User: The target is the CHU large protein from Geofilum rubicundum.

Target sequence: MGCEDTYTLNEVLKVEQGGEVVFPNAFTPNPEGPSGGRYEYGSPRNTVFYPSTQKGVVEYQLQIFTRWGEIIFESDDVEIGWDGYHNNTLAPQGVYIWRVRYKTADGQVRIKAGDVTLIR

Starting nanobody, numbered sequentially: QVQLVESGGGSVQAGGSLRLSCAASGKTDSIFTMGWFRQAPGKEREGVAALDTIFGGTYYADSVKGRFTVSLDNAKNTVYLQMNSLKPEDTALYYCAASERFLRRRSFVPSYYYWGQGTQVTVSA

Predicted complex (target, then binder):
């Protein structure tokens, strides 16, 4: 229990409202350029890789890797995902690996990993 | 609970080499970063080297790049620090550290490291 975990647990009802983070298995980036990864109202909904469900998340770390293990994107903000660009260049079509670490209001830490297909 | 035990410290003349070991035990399935920190007398603890336990990516302090190498033996849950071309400025208490956070691309993982008791490295001129 380090200094980072000094936040006091709240009422039992709030602790029982655990969250979940779920990701899509494919997305199609906007070819017109980087967006910064926040979903914009009115945009096609599959242009950014970000969670389709995020309830009760209080800590979050997402990373995306090429198949050879090179990290190409990371975010600590559940509302910012990968827009498919790396160094202002649209990443190649193909399969990428993601992993996420997140903490829910009940204090539980969860680790998930999977694949995502970038389709141009 | 994760427990870390360092070994391999000692005294060596400048230009020499040492290899530190850090064995991890306990609930290590949630450890995604392991690494080394050091603290010289009168100085703040500083990061030396860190390694992603899944994908093998590494990060090094500028002061040790090219001289130190961090590596992991997954079968033994043991991280190593190979220290070559040692200088008197490398004299410090070296700590093994582990984190439940993912190693970042260009920085050491902050605040959730588990820590060993430290092993002394002394480099004489």
């Amino acid at each position: 229990m380090g200094c980072e975990d000094t936040y006091t647990l709240n009422e039992v009802l709030k602790v029982e409202q655990g969250g979940e983070v779920v990701f899509p298995n494919a997305f199609t980036p906007n070819p017109e350029g980087p967006s910064g990864g926040r979903y914009e109202y009115g945009s096609p909904r599959n242009t950014v890789f970000y969670p389709s469900t995020q309830k009760g998340v209080v800590e979050y770390q997402l990373q995306i890797f090429t198949r050879w293990g090179e990290i190409i994107f990371e975010s600590d903000d559940v509302e910012i995902g990968w827009d498919g660009y790396h160094n202002n260049t649209l990443a190649p079509q193909g399969v990428y690996i993601w992993r996420v670490r997140y903490k829910t209001a009940d204090g539980q830490v969860r680790i998930k990993a999977g694949d995502v297909t970038l389709i141009r | 609970q994760v427990q870390l035990v360092e070994s391999g410290g000692g005294s060596v003349q400048a230009g020499g080499s040492l290899r530190l070991s850090c064995a991890a035990s306990g609930k290590t399935d949630s450890i995604f970063t392991m690494g080394w920190f050091r603290q010289a007398p009168g100085k703040e603890r500083e990061g030396v080297a860190a390694l992603d336990t899944i994908f093998g990516g590494t990060y090094y302090a500028d002061s040790v790049k090219g001289r130190f190498t961090v590596s992991l033996d997954n079968a033994k849950n043991t991280v190593y620090l190979q220290m070559n071309s040692l200088k008197p400025e490398d004299t410090a208490l070296y700590y093994c550290a582990a984190s439940e956070r993912f190693l970042r691309r260009r920085s050491f993982v902050p605040s959730y490291y588990y820590w060993g008791q430290g092993t002394q490295v002394t480099v004489s001129a």

Reply: All structures and binding outcomes here are computed rather than measured.

User: Binder aspartate 52 to tyrosine and tyrosine 112 to lysine: good idea or bad idea for binding?

Reply: Bad idea; predicted binding drops sharply. Asp52 in CDR2 forms a salt bridge with target Arg99, while Tyr112 in CDR3 only grazes target Glu59. The variant has no reliable pose, plausibly because tyrosine cannot supply the bridge's negative charge.

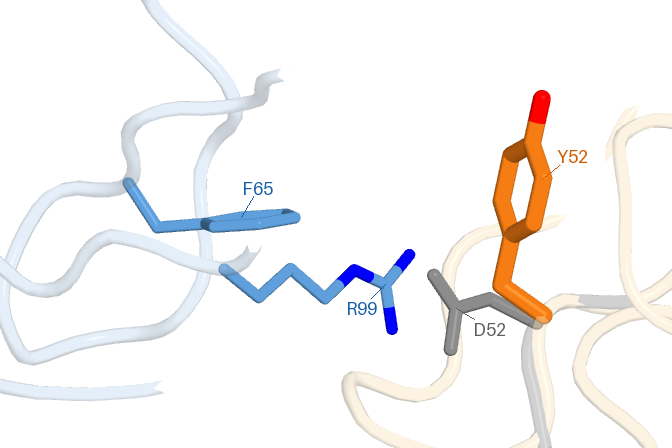
Aspartate 52 to tyrosine, overlaid on the parent pose, with the old side chain gray, the new orange, and target Phe65 and Arg99 blue. Each close-up shows one of several predicted models, with close polar atoms joined by dashes; the discussion ignores those that don't recur across predictions.

User: What happens to affinity with aspartate 29 to leucine and serine 111 to alanine?

Reply: Predicted affinity falls. Neither position, in CDR1 and CDR3 respectively, steadily touches the target before or after, so contacts don't explain it.

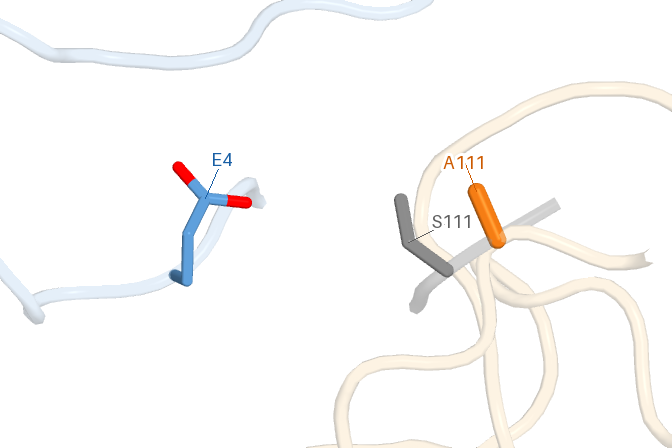
Serine 111 to alanine, with target Glu4.

User: Would glutamate 100 to lysine, arginine 105 to glycine and serine 111 to alanine improve the parent sequence?

Reply: No, a large predicted setback. In CDR3, Glu100 makes a salt bridge and backbone hydrogen bond with target Arg101, and Arg105 contacts target Ile71 and Glu74. The variant cannot be placed confidently. Lysine may repel the target arginine, and glycine may loosen the loop.

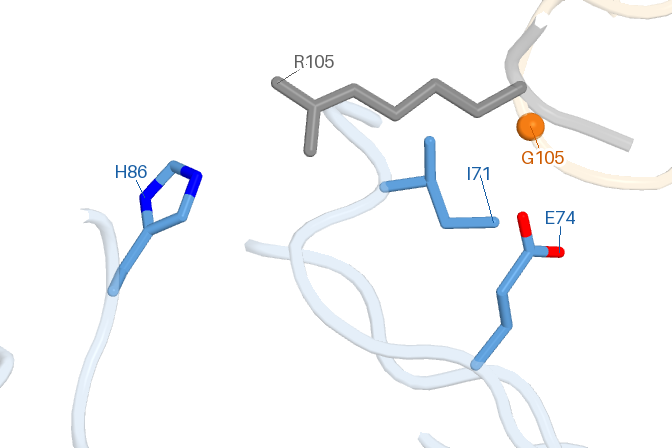
Arginine 105 to glycine, with target Ile71, Glu74 and His86.

User: Phenylalanine 55 to serine and arginine 105 to tryptophan: good idea or bad?

Reply: Bad idea; modelled binding drops steeply, with no dependable pose. Phe55 in CDR2 rests against target Phe65 and Arg99, packing that little serine probably cannot replace. Tryptophan may also fit poorly beside target Ile71.

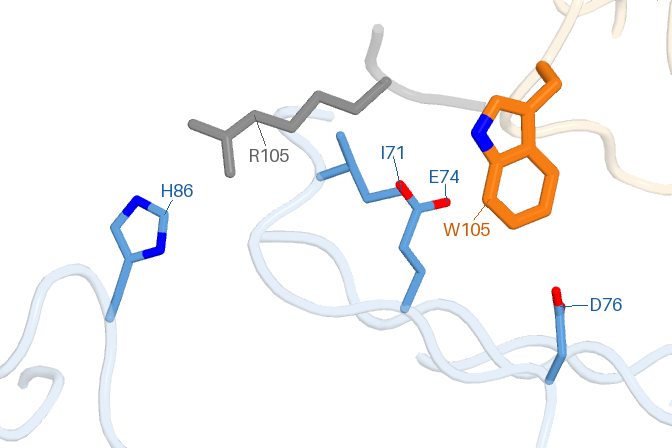
Arginine 105 to tryptophan, overlaid on the parent pose, with target Ile71, Glu74 and Asp76.

User: What do phenylalanine 102 to isoleucine and arginine 105 to phenylalanine do to affinity?

Reply: Computed affinity falls sharply. Phe102 in CDR3 nestles among target Gln61, Gln63, Arg99, Val100, Arg101 and Ile111. No convincing pose emerges for the variant. A flat ring may cover those strands better than branched isoleucine, though position 105 could share the blame.

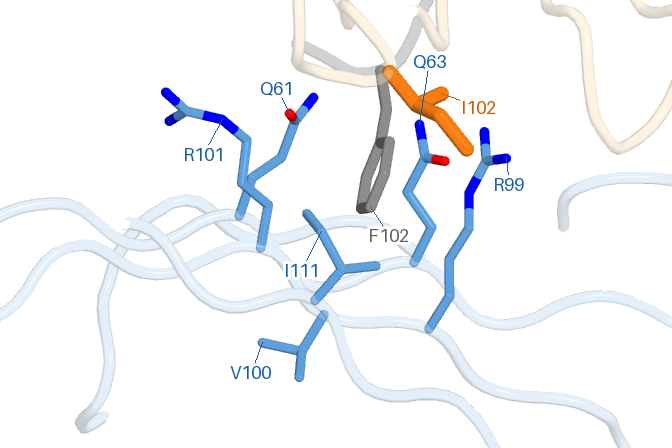
Phenylalanine 102 to isoleucine, overlaid on the parent pose, with target Gln61, Gln63, Arg99 and Arg101.

User: Would aspartate 52 to asparagine and phenylalanine 55 to isoleucine improve our hit?

Reply: No, a major predicted setback, leaving the pose uncertain. Both original residues engage target Arg99, so losing a negative charge and an aromatic ring together probably leaves it poorly partnered.

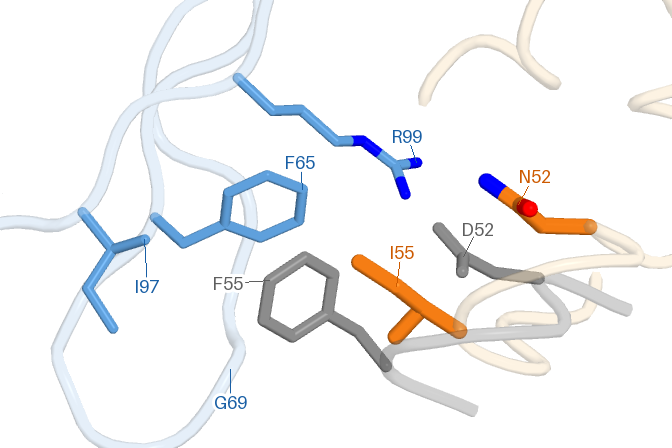
Phenylalanine 55 to isoleucine and aspartate 52 to asparagine, with target Phe65 and Arg99.

User: Phenylalanine 55 to tyrosine and valine 109 to aspartate: good idea or bad?

Reply: Good idea; predicted affinity rises, and this becomes the parent sequence. Tyr55 keeps the aromatic packing against target Phe65 and Arg99, while CDR3 position 109 has no stable contact either way. Binder Arg105 gains a hydrogen bond to the backbone of target Ile72, which may help, but neither mutation can be credited alone.

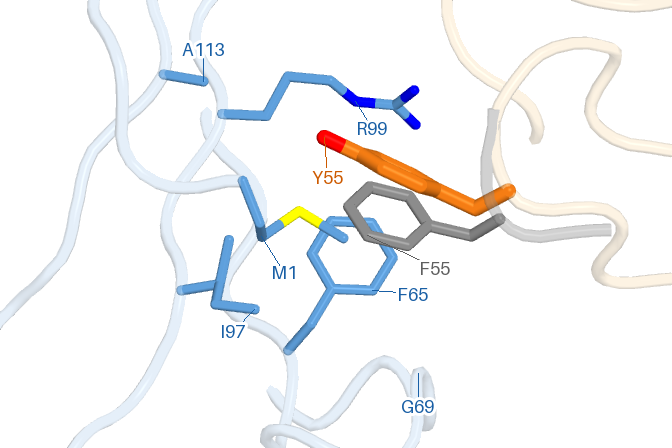
Phenylalanine 55 to tyrosine, with target Phe65, Ile97 and Arg99.

User: What happens with tyrosine 55 to phenylalanine, arginine 101 to tryptophan and arginine 105 to asparagine in the binder?

Reply: Predicted affinity rises, and all three carry forward. Binder Arg101 bridges to target Glu59 but sits near the target's own positive Arg101. In a shifted pose, Trp101 instead lies against target Glu59, Gln61 and Arg101, plausibly trading repulsion for packing. Asn105 retains target Ile71 and Glu74 but gives up Ile72 and His86, and position 55 keeps its partners.

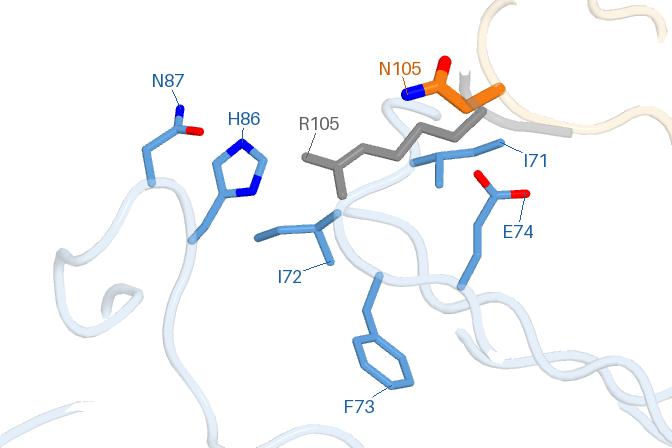
Arginine 105 to asparagine, with target Ile71, Ile72, Glu74 and His86.

User: Would tryptophan 101 to glycine and asparagine 105 to arginine improve the parent sequence?

Reply: No, a predicted setback. Gly101 only brushes target Gln61 and Arg101, the pose moves, and binder Glu100 loses its salt bridge. Arg105 regains its bond to the backbone of target Ile72, apparently too little to offset the lost packing.

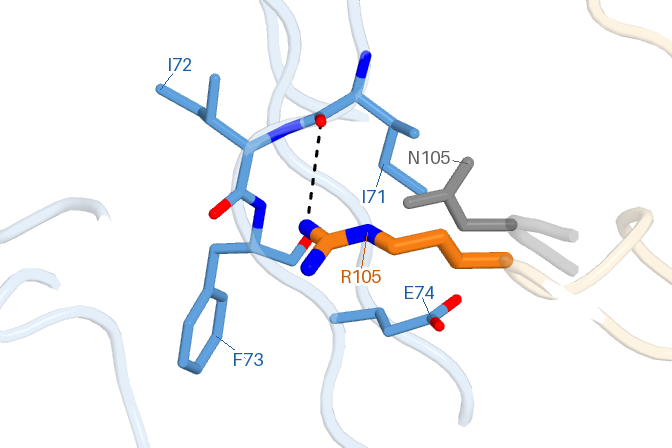
Asparagine 105 to arginine, with target Ile71, Ile72 and Glu74.

User: Phenylalanine 32 to tryptophan and isoleucine 54 to tryptophan: good idea or bad?

Reply: Good idea; computed affinity rises, and both join the parent sequence. In CDR1, Trp32 leans on target Ile111 as phenylalanine does. In CDR2, Ile54 scarcely reaches target Arg99, whereas Trp54 covers Arg99, Ile111 and Ala113. That broader packing may explain the gain, though this trial doesn't isolate it.

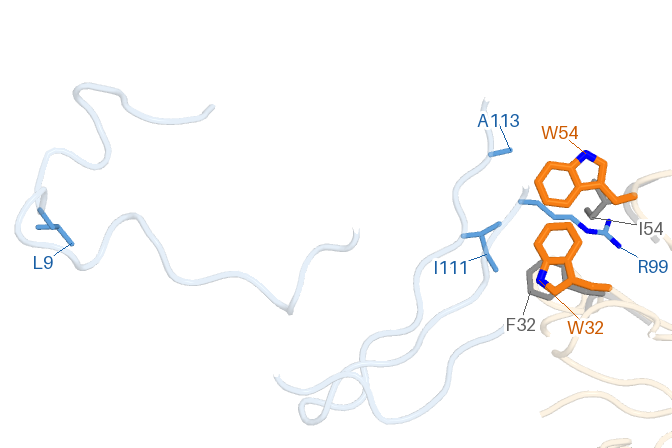
Isoleucine 54 and phenylalanine 32 to tryptophan, with target Arg99, Ile111 and Ala113.

User: How does affinity respond to glutamate 100 to tyrosine, tryptophan 101 to leucine and phenylalanine 102 to asparagine?

Reply: Predicted affinity falls steeply. All three parent residues contact target Arg101, and the variant finds no trustworthy pose. Removing a salt bridge and two well-packed aromatics probably undermines the center of the interface.

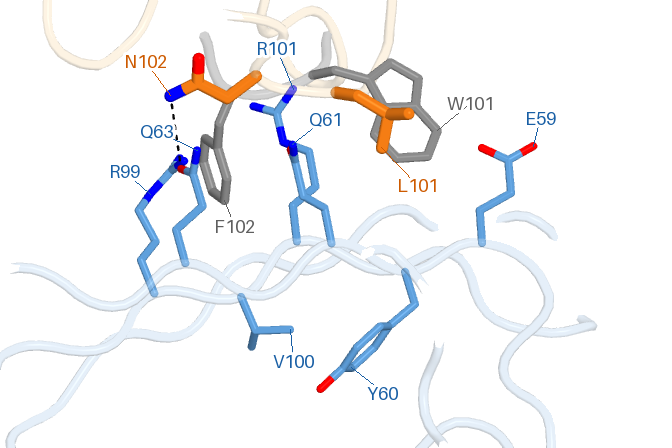
Phenylalanine 102 to asparagine and tryptophan 101 to leucine, with target Glu59, Gln61, Arg99 and Arg101.

User: Would tryptophan 32 to leucine and tyrosine 113 to aspartate improve our hit?

Reply: No, a modelled setback. Leu32 keeps target Ile111 and even adds target Arg101, while CDR3 position 113 makes no lasting contact in either form. The contacts offer no clear reason.

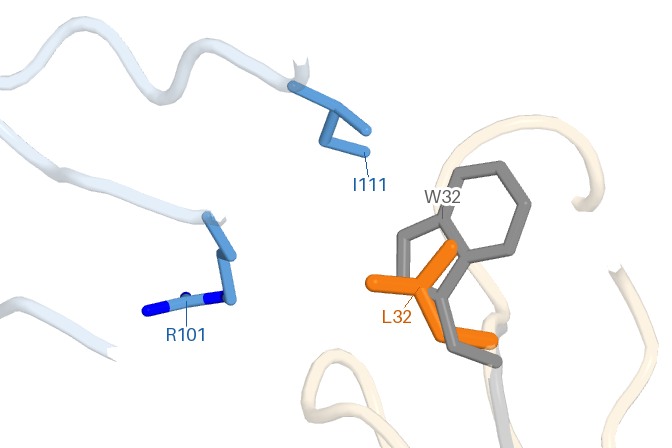
Tryptophan 32 to leucine, with target Arg101 and Ile111.

User: Phenylalanine 55 to tryptophan and tryptophan 101 to arginine: good idea or bad?

Reply: Bad idea; expected binding drops. Trp55 leaves target Phe65 and Arg99 for Ile97, perhaps being too bulky for the original spot. Binder Arg101 recovers the salt bridge to target Glu59 but presses against target Arg101, where like charges may repel.

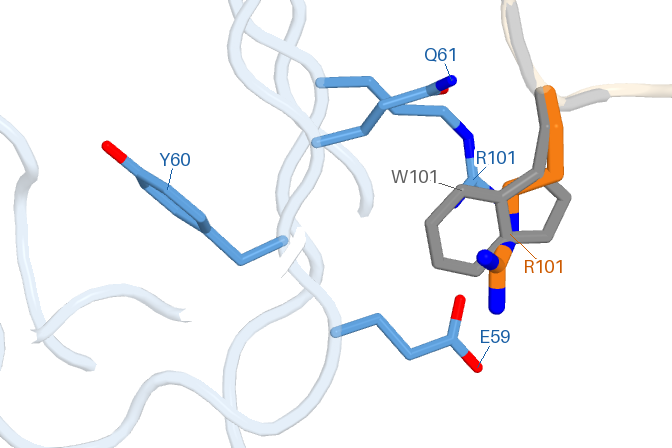
Tryptophan 101 to arginine, with target Glu59, Gln61 and Arg101.

User: What happens with aspartate 52 to tyrosine, tryptophan 54 to asparagine and arginine 104 to tryptophan?

Reply: Computed affinity falls sharply, with no reliable pose. Asp52 and CDR3's Arg104 form salt bridges with target Arg99 and Asp76 respectively, which neutral aromatics cannot replace. Losing Trp54's broad packing surface may compound the damage.

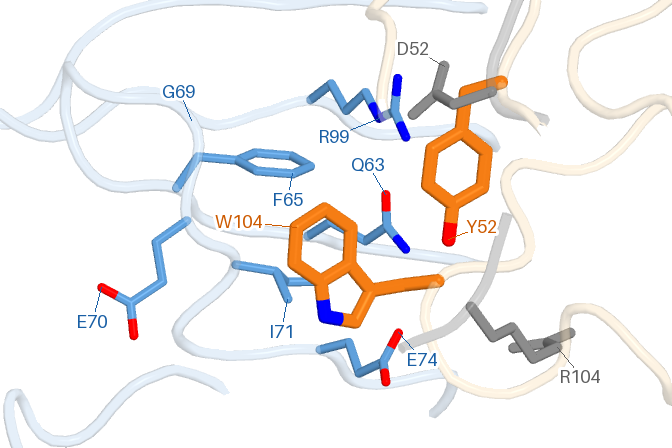
Arginine 104 to tryptophan and aspartate 52 to tyrosine, overlaid on the parent pose, with target Gln63, Phe65, Glu74 and Arg99.

User: Would tryptophan 32 to threonine and leucine 103 to phenylalanine improve the parent sequence?

Reply: No, a large predicted setback. Thr32 nearly loses target Ile111, while Phe103 in CDR3 keeps the backbone hydrogen bond to target Gln63. The pose shifts, and binder Asn105 slips off target Ile71. Binder Ser30 meets target Val109, and binder Glu100 bridges to target Lys103 but nears the negative Glu59. Lost packing and repulsion may outweigh the new contacts.

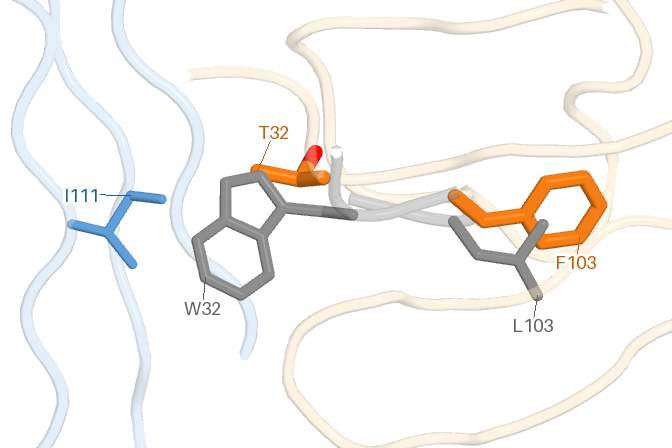
Leucine 103 to phenylalanine and tryptophan 32 to threonine, with target Ile111.

User: Which design is best overall?

Reply: The parent sequence carrying Trp32, Trp54, Trp101, Asn105 and Asp109 has a confidently modelled interface and is predicted to bind far better than the start.

Final sequence: QVQLVESGGGSVQAGGSLRLSCAASGKTDSIWTMGWFRQAPGKEREGVAALDTWFGGTYYADSVKGRFTVSLDNAKNTVYLQMNSLKPEDTALYYCAASEWFLRNRSFDPSYYYWGQGTQVTVSA

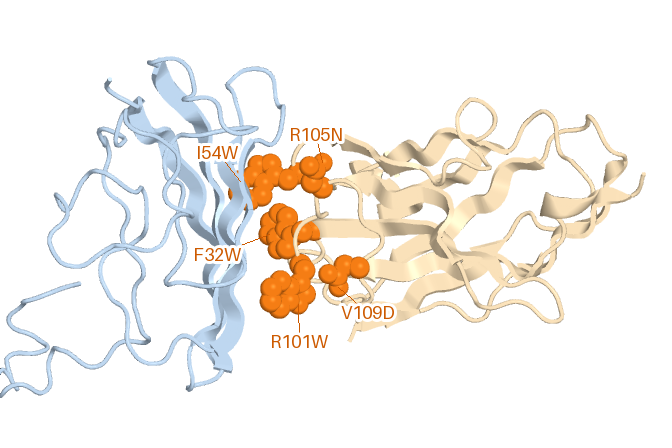
The final complex, with the target pale blue, the binder pale orange and side chains differing from the start as orange spheres.

User: What does this target want from a binder?

Reply: The predictions favor aromatic packing across its strands, flanked by complementary charges, though grouped mutations make each residue's role an inference. Binder Phe102 is central, with Trp101 beside it, Trp32 and Trp54 against target Ile111, and phenylalanine or tyrosine at 55 against target Phe65 and Arg99.

Binder Asp52, Glu100 and Arg104 pair with target Arg99, Arg101 and Asp76 respectively. Backbone hydrogen bonds from binder positions 100, 102, 103 and 105 secure CDR3, with polar asparagine or arginine accommodated at 105.

The predictions disfavor combinations that remove those salt bridges, shrink the aromatics, or put positive charge beside target Arg101. Bulk alone isn't enough: variants with tryptophan at 55 or aromatics at 103, 104 or 105 all fare worse.